# Mutating a nanobody against peptidylprolyl isomerase

The target is peptidylprolyl isomerase: MGVEVETISPGDGRTFPKKGQTCVVHYTGMLQNGKKFDSSRDRNKPFRFKTGRQEVIKGFEEGTAQMSLGQRAKLTCTPDVAYGATGHPGVIPPNATLIFDVELLRLE

The starting nanobody, numbered sequentially along its chain: QLQLVESGGGLVQAGGSLRLSCTASGSAATMGWFRQGPGKEREFVAVIDVSSGRTYYVDSVKGRFTISRDNAKNTLYLQMNSLKSEDTAVYYCAALASEPVRVEYWGKGTRVTVSS

Folding the sequences together gives this model.
Amino acid sequence: MGVEVETISPGDGRTFPKKGQTCVVHYTGMLQNGKKFDSSRDRNKPFRFKTGRQEVIKGFEEGTAQMSLGQRAKLTCTPDVAYGATGHPGVIPPNATLIFDVELLRLE
Amino acid sequence: QLQLVESGGGLVQAGGSLRLSCTASGSAATMGWFRQGPGKEREFVAVIDVSSGRTYYVDSVKGRFTISRDNAKNTLYLQMNSLKSEDTAVYYCAALASEPVRVEYWGKGTRVTVSS
């Protein structure tokens, strides 16, 4: 697995995202050195995506799929489940490991 | 998956013009052109915000290149005028999201060679 999930605050332990559901989360994305590159909390607007649809980078999708409702977790995504050798021009350098602080707020 | 297909590349003399096209199979928040010259890293060229129509250019192409979009054809264009040898590169069409965590899509590229 290219994503490691570490619990910050537990969820309900029983309600997990299913393919096709909309995950509603808050997240903060950081480089391994702690530099923030994005945050839904800074926008004061939860981020929404449908799981199982490849709408987000692989590590984010696989990591959130392991989280139960209400859980807050640290996701560590190696480059192979993030932006690989290409990176994201101007935002993510090549071969970057990404860290996400994610809170699963709702499933819809 | 969103698919992007570029066309319009070729060999052109310095001072000449080319128009690149990119047909997309779906929608994106921002579309743009990037290029990679020999021995260089991929660099930003131009982007257009699909909803607002606002455009942004790297300084080296301002006044020479124009990005535009035909919404009805879901096609992105790059009009390149007054071409210089340093514009020689593979040009990539890209579909970018507003959130970096969202997947981005790249075309296979189209080669532009500017001869002196």
């Amino acid at each position: 697995m290219g994503v490691e999930v570490e619990t910050i605050s537990p969820g309900d332990g029983r309600t997990f995202p299913k393919k096709g559901q909309t995950c509603v989360v808050h997240y903060t994305g950081m480089l391994q050195n702690g530099k923030k590159f994005d945050s839904s909390r800074d926008r004061n607007k939860p981020f929404r995506f449908k799981t199982g649809r490849q709408e987000v980078i692989k590590g984010f999708e696989e990591g959130t799929a392991q989280m139960s409702l209400g859980q807050r977790a640290k996701l560590t995504c190696t480059p192979d489940v993030a932006y690989g050798a290409t990176g994201h021009p101007g935002v993510i350098p090549p071969n970057a490991t990404l860290i996400f602080d994610v809170e699963l707020l709702r499933l819809e | 998956q969103l698919q992007l297909v570029e066309s319009g590349g070729g060999l052109v003399q310095a001072g000449g013009s080319l128009r690149l096209s990119c047909t997309a199979s779906g929608s994106a928040a921002t579309m743009g052109w990037f290029r990679q010259g020999p021995g260089k890293e991929r660099e930003f060229v131009a982007v257009i915000d699909v909803s607002s129509g606002r455009t942004y250019y790297v300084d080296s192409v301002k006044g020479r290149f124009t990005i535009s979009r035909d919404n009805a054809k879901n096609t992105l264009y790059l009009q390149m005028n007054s071409l210089k040898s340093e514009d020689t590169a593979v040009y990539y069409c890209a579909a970018l999201a507003s959130e970096p965590v969202r997947v981005e899509y790249w075309g296979k590229g189209t080669r532009v060679t500017v001869s002196s």

All structures and mutation effects described here come from computational prediction, and none has been measured.

1. Is predicted binding lower or higher after L96M? Higher, and this candidate becomes the incumbent, the design that later mutations build on. L96, at the base of the binder's CDR3 loop, has no consistent contact with the target, whereas methionine rests against target H88. Binder framework residues F34 and F44 also gain contacts with target T86 and P89, respectively. The longer, more flexible side chain may help the nanobody settle against this target loop.

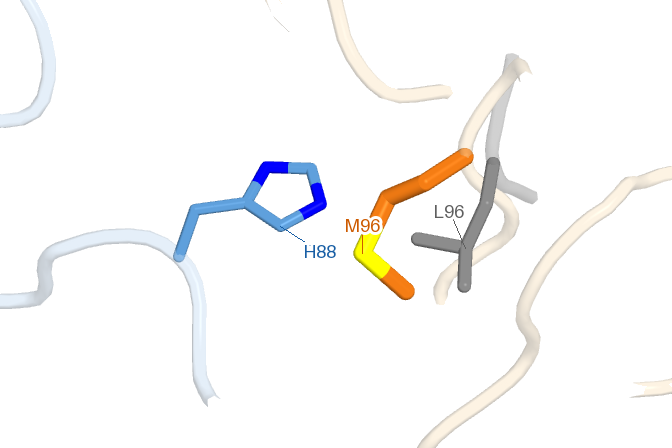
L96M is shown beside target H88, with the old side chain in gray, the new one in orange and the target in blue. Throughout, dashed lines are the polar contacts of just the one model drawn; the text goes by what most predictions agree on, which may be fewer bonds.

2. Is P100N predicted to be affinity-enhancing, affinity-reducing or neutral? Neutral, so the incumbent stays. The CDR3 proline touches target F37, D38 and V91, and its backbone hydrogen-bonds to target Y83. Asparagine gives up the V91 contact but adds a backbone hydrogen bond to D38, and the loss and gain may roughly cancel.

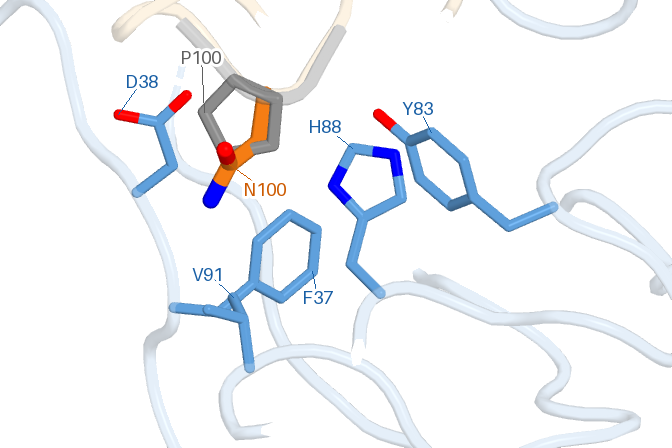
P100N is shown with target F37, D38, Y83, H88 and V91.

3. For modelled binding, is V101Y an upgrade or a downgrade? A large downgrade, and it is dropped. Binder V101 nestles among target Y27, F47, F60 and F100, while its backbone hydrogen-bonds to that of target I57. With tyrosine, the binder cannot be placed reliably. This aromatic pocket probably suits a compact hydrophobic side chain and lacks room for a phenol ring.

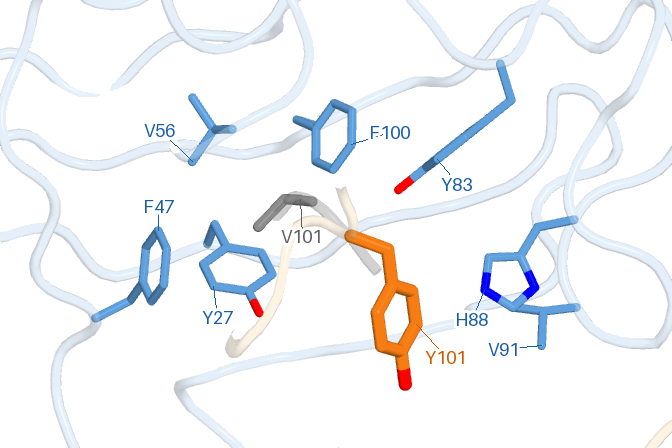
V101Y is shown among target residues including Y27, F47, V56 and F100.

4. How does P100A compare with the incumbent in predicted affinity? It outperforms the incumbent and replaces it, carrying L96M along. Alanine keeps the contacts with target F37 and D38 and the backbone bond to target Y83, loses target V91, and adds a backbone bond to D38. Unlike proline, it has a backbone NH to donate. Asparagine makes the same contacts without any gain, however, so contacts alone do not explain alanine's advantage.

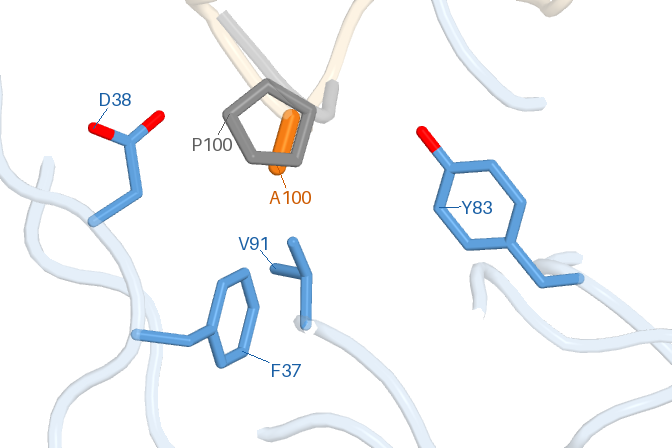
P100A is shown with target F37, D38, Y83 and V91.

5. What is the computed verdict on V103W? Strongly detrimental, so valine stays. Binder V103 lies against target E55 and V56 and forms a backbone-to-backbone hydrogen bond with E55. The tryptophan candidate yields no trustworthy complex, perhaps because its bulky indole keeps the backbones from coming close enough to pair.

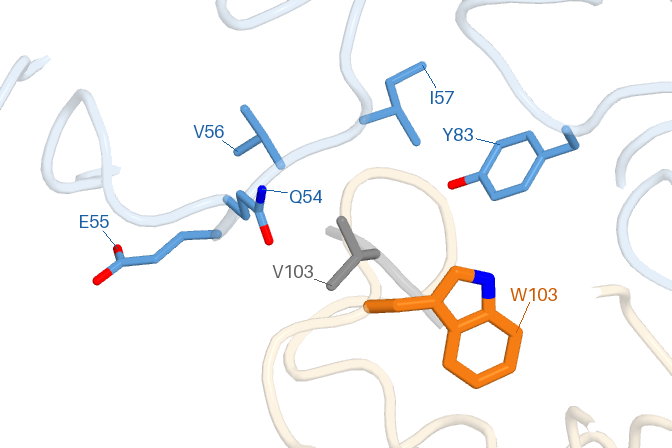
V103W is shown with target Q54, E55, V56, I57 and Y83.

6. What is the call on V101Y with binder A100 now in place: keep, cut or indifferent? Cut, as predicted binding worsens sharply. No dependable binding mode replaces valine's fit in the target's aromatic pocket. Whatever flexibility comes from removing the neighboring proline, it seems too little to accommodate tyrosine.

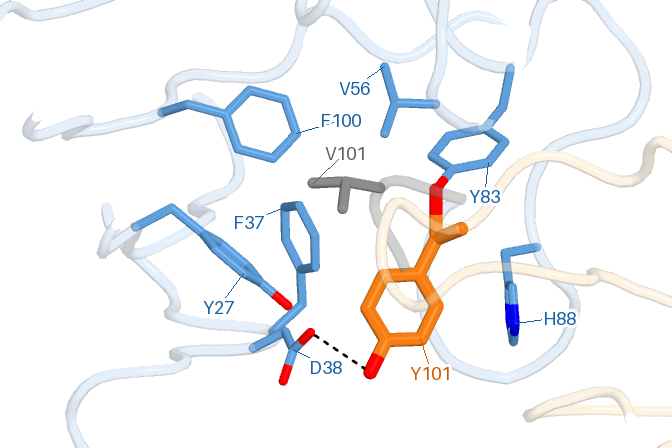
V101Y is shown with target residues including Y27, F37, D38 and F100.

7. Does R102L+V103W move predicted binding lower or higher? Much lower, and the incumbent holds. Binder R102 leans on target F47, forms a salt bridge with target E55 and hydrogen-bonds to the backbone of target R48, while its own backbone bonds to target Y83. Leucine has neither the charge nor the side-chain donors. The candidate has no reliable placement, but V103W does that alone, so leucine's share is unknown.

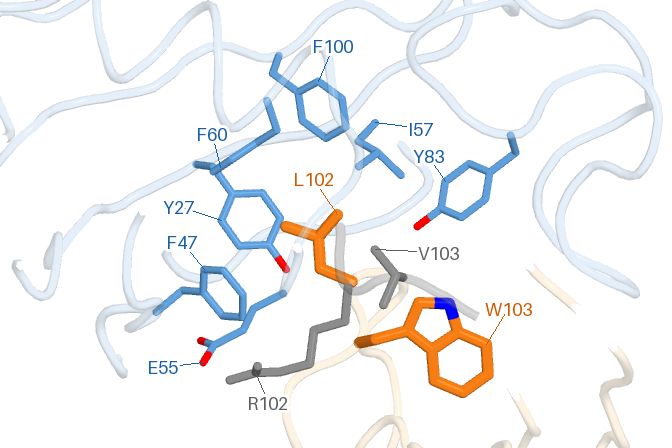
R102L+V103W is shown with target residues including F47, E55, I57 and Y83.

8. Should E99F+V101Y be classed as enhancing, reducing or neutral for computed affinity? Strongly reducing, and neither mutation is kept. Binder E99 touches target F47, where phenylalanine could in principle stack ring against ring. The predicted complex is too uncertain to show whether it does, and tyrosine at binder position 101 is enough to account for the drop.

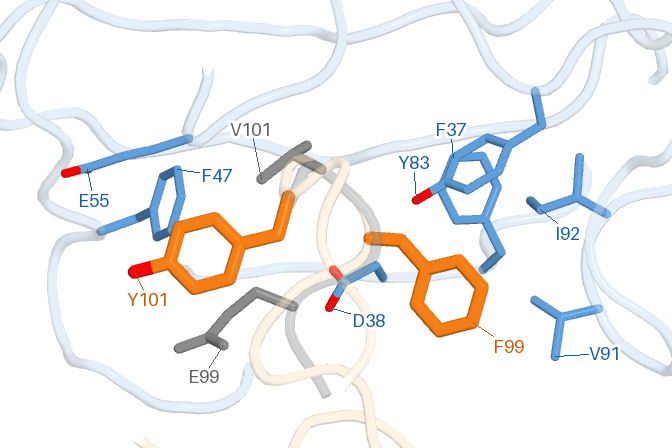
E99F+V101Y is shown with target residues including F37, D38, F47 and E55.

9. Is R102Y an upgrade or a downgrade for expected binding? A steep downgrade, so arginine remains. Changing this position alone leaves the binder without a credible bound arrangement. Tyrosine might still lie against target F47, but it cannot form the salt bridge with target E55, which suggests that arginine's charge and slender reach matter here.

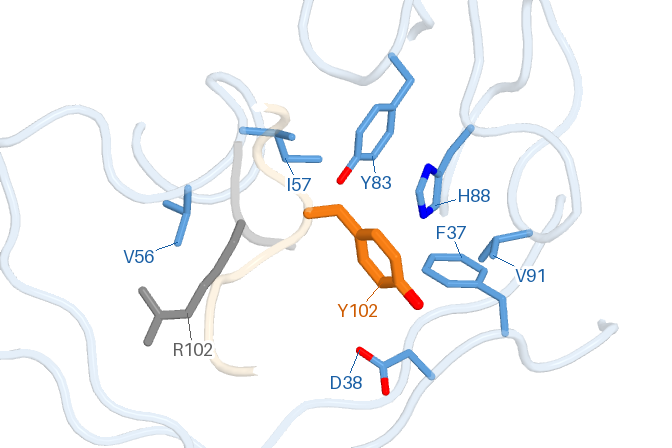
R102Y is laid onto the earlier design's pose, with target residues including F37, V56, I57 and Y83.

10. How does V103Y measure up to the incumbent in modelled affinity? It falls far short and is set aside. As with tryptophan, no convincing complex emerges. Both results point to limited space beside target E55 and V56, where valine can make side-chain contact while keeping its backbone hydrogen bond.

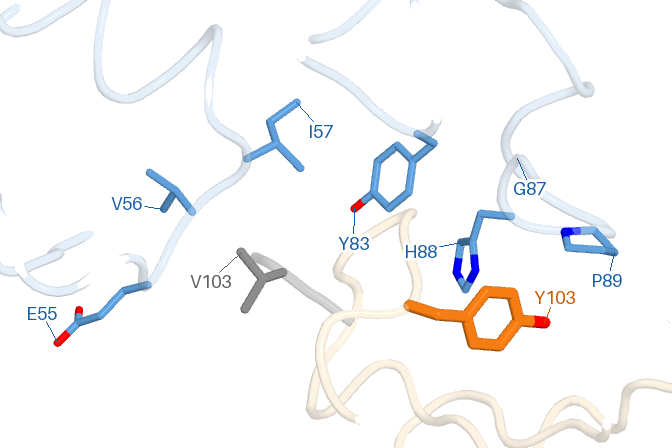
V103Y is overlaid on the earlier design's pose, with target residues including E55, V56 and I57.

11. What is the predicted verdict on A100N+V101Y? Highly detrimental, and the incumbent is unchanged. Binder A100 holds its backbone against target D38 and Y83 while binder V101 fills the pocket, but the double mutant cannot be positioned with confidence. Asparagine is tolerated in candidate 2, whereas V101Y is damaging alone, making tyrosine the likelier cause.

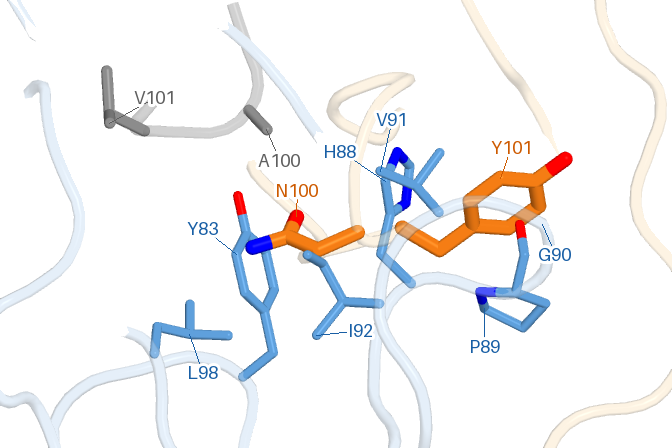
A100N+V101Y is placed on the earlier design's pose, with target residues including Y83, H88 and V91.

12. Keep, cut or indifferent for E99H+V101Y? Cut, because expected binding is far worse. Histidine would put a small polar ring where binder E99 meets target F47, but the binder's position is too uncertain to read contacts from. It does not rescue V101Y, and its own effect remains hidden.

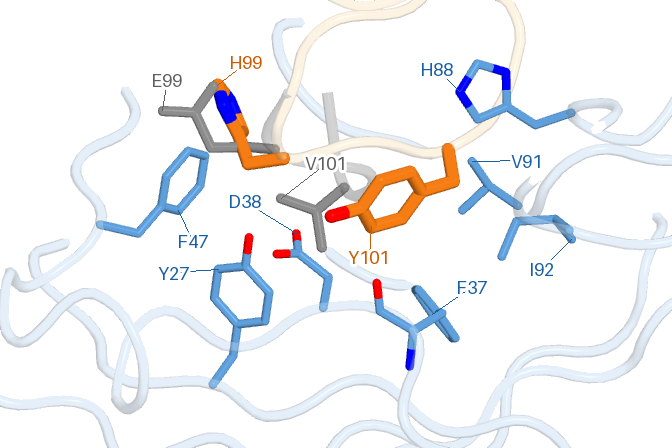
E99H+V101Y is laid onto the earlier design's pose, with target residues including Y27, F37, D38 and F47.

13. Is computed binding lower or higher after R102P? Far lower, so the mutation is discarded. Proline removes the charged group that reaches target E55 and the backbone of target R48, and it constrains the binder's loop next to V101. Either change could explain why no well-defined complex is predicted.

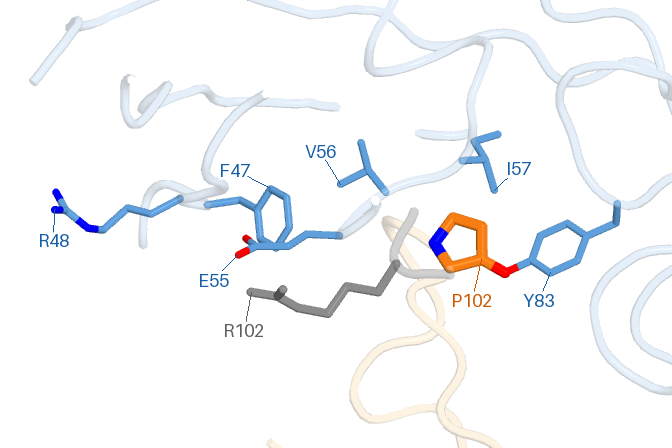
R102P is shown with target residues including F47, R48, E55 and Y83.

14. Does A100K come out as affinity-enhancing, affinity-reducing or neutral? Affinity-enhancing in the prediction, and the incumbent becomes L96M+P100K relative to the start. Lysine keeps alanine's contacts with target F37 and D38 and its backbone bonds to target D38 and Y83, and it also reaches target V91. It may combine proline's nonpolar contact with alanine's free backbone NH. A positive charge could suit the acidic D38 as well, though no salt bridge appears.

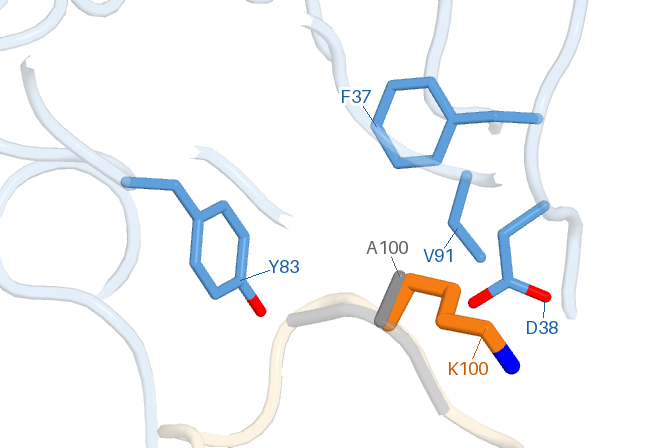
A100K is shown with target F37, D38, Y83 and V91.

15. For predicted binding, is M96H+R102W an upgrade or a downgrade? A major downgrade, with no reliable bound structure, and both mutations are dropped. In the incumbent, binder M96 touches target Y83, H88 and V91, and binder R102 pairs with target E55. The candidate swaps both flexible side chains for rigid rings. Earlier results make the loss of arginine a plausible cause, but M96H is not tested alone.

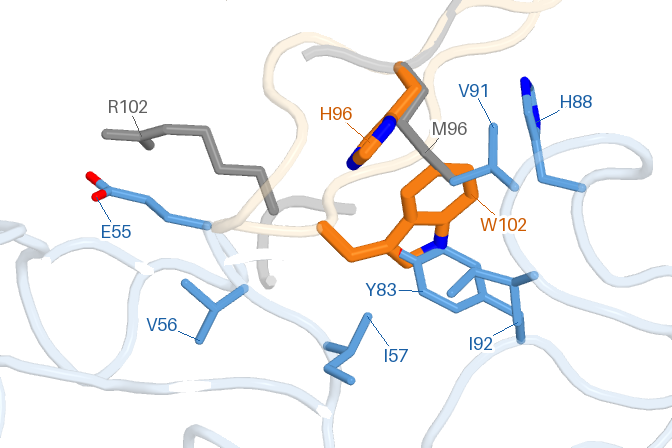
M96H+R102W is overlaid on the earlier design's pose, with target residues including E55, Y83, H88 and V91.

16. How does T30R+E104Y compare with the incumbent in expected affinity? It comes out ahead, and both mutations are kept. In CDR1, T30 touches target H88 and V91, whereas arginine hydrogen-bonds to the backbone of target P89. In CDR3, tyrosine retains E104's contacts with target Y83 and H88, adds target T86, and trades a hydrogen bond to H88 for one to the backbone of target G87. Elsewhere, binder V47 meets target P89, binder K100 meets H88, binder M96 loses Y83 and V91, and a backbone bond to Y83 shifts from binder K100 to V101. A closer fit around this target loop may explain the gain, but neither mutation can be credited separately.

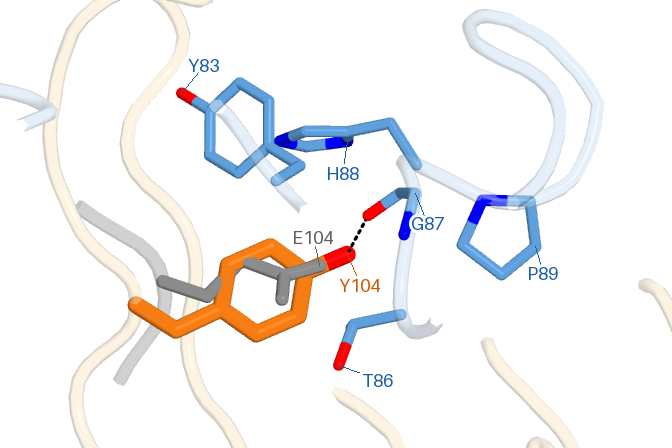
E104Y is shown with target Y83, T86, G87, H88 and P89.

17. What is the modelled verdict on R30Y+R102H? Severely detrimental, and the incumbent stands. Binder Y30 touches target H88 but lacks arginine's bond to target P89. Binder H102 keeps target F47 and Y83 and bonds to the backbone of target E55, but loses the salt bridge and the bond to target R48. Binder V47 also leaves P89, while binder K100 gains target V91. The missing R102 interactions fit earlier losses at that position, although R30Y may contribute.

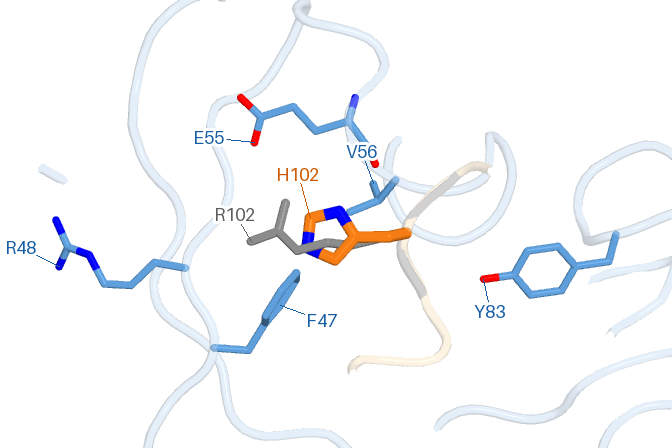
R102H is shown with target F47, R48, E55, V56 and Y83.

The best design overall is candidate 16, which carries T30R+L96M+P100K+E104Y. It ranks far above the start in predicted binding, and its interface is modelled with confidence.

Its sequence is: QLQLVESGGGLVQAGGSLRLSCTASGSAARMGWFRQGPGKEREFVAVIDVSSGRTYYVDSVKGRFTISRDNAKNTLYLQMNSLKSEDTAVYYCAAMASEKVRVYYWGKGTRVTVSS

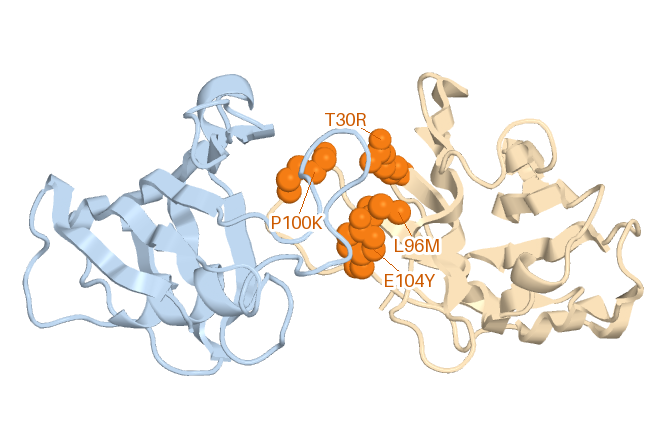
The whole final complex is shown with the target in pale blue, the binder in pale orange and the side chains that differ from the start as orange spheres.

So what does this target want from a binder? The predictions favor a CDR3 centered on V101, R102 and V103. Binder position 101 suits a compact hydrophobic side chain in the pocket of target Y27, F47, F60 and F100. Position 102 suits arginine, which reaches target E55 and the backbone of target R48. Position 103 suits a small residue beside target E55 and V56. Backbone hydrogen bonds run along this whole stretch, so its side chains probably need to allow a close approach.

Around that core, the predictions favor lysine at binder position 100, with a backbone free to bond to target D38 and a long side chain beside target F37. They also favor covering the target loop from T86 to P89, using flexible methionine at binder position 96 and, as a pair, arginine at 30 and tyrosine at 104, supported by binder F34, F44, V47 and W106.

The changes they disfavor in the binder are tyrosine at 101, large aromatic rings at 103 and replacing R102. Binder position 99 remains an open question, because its mutations only appear alongside V101Y.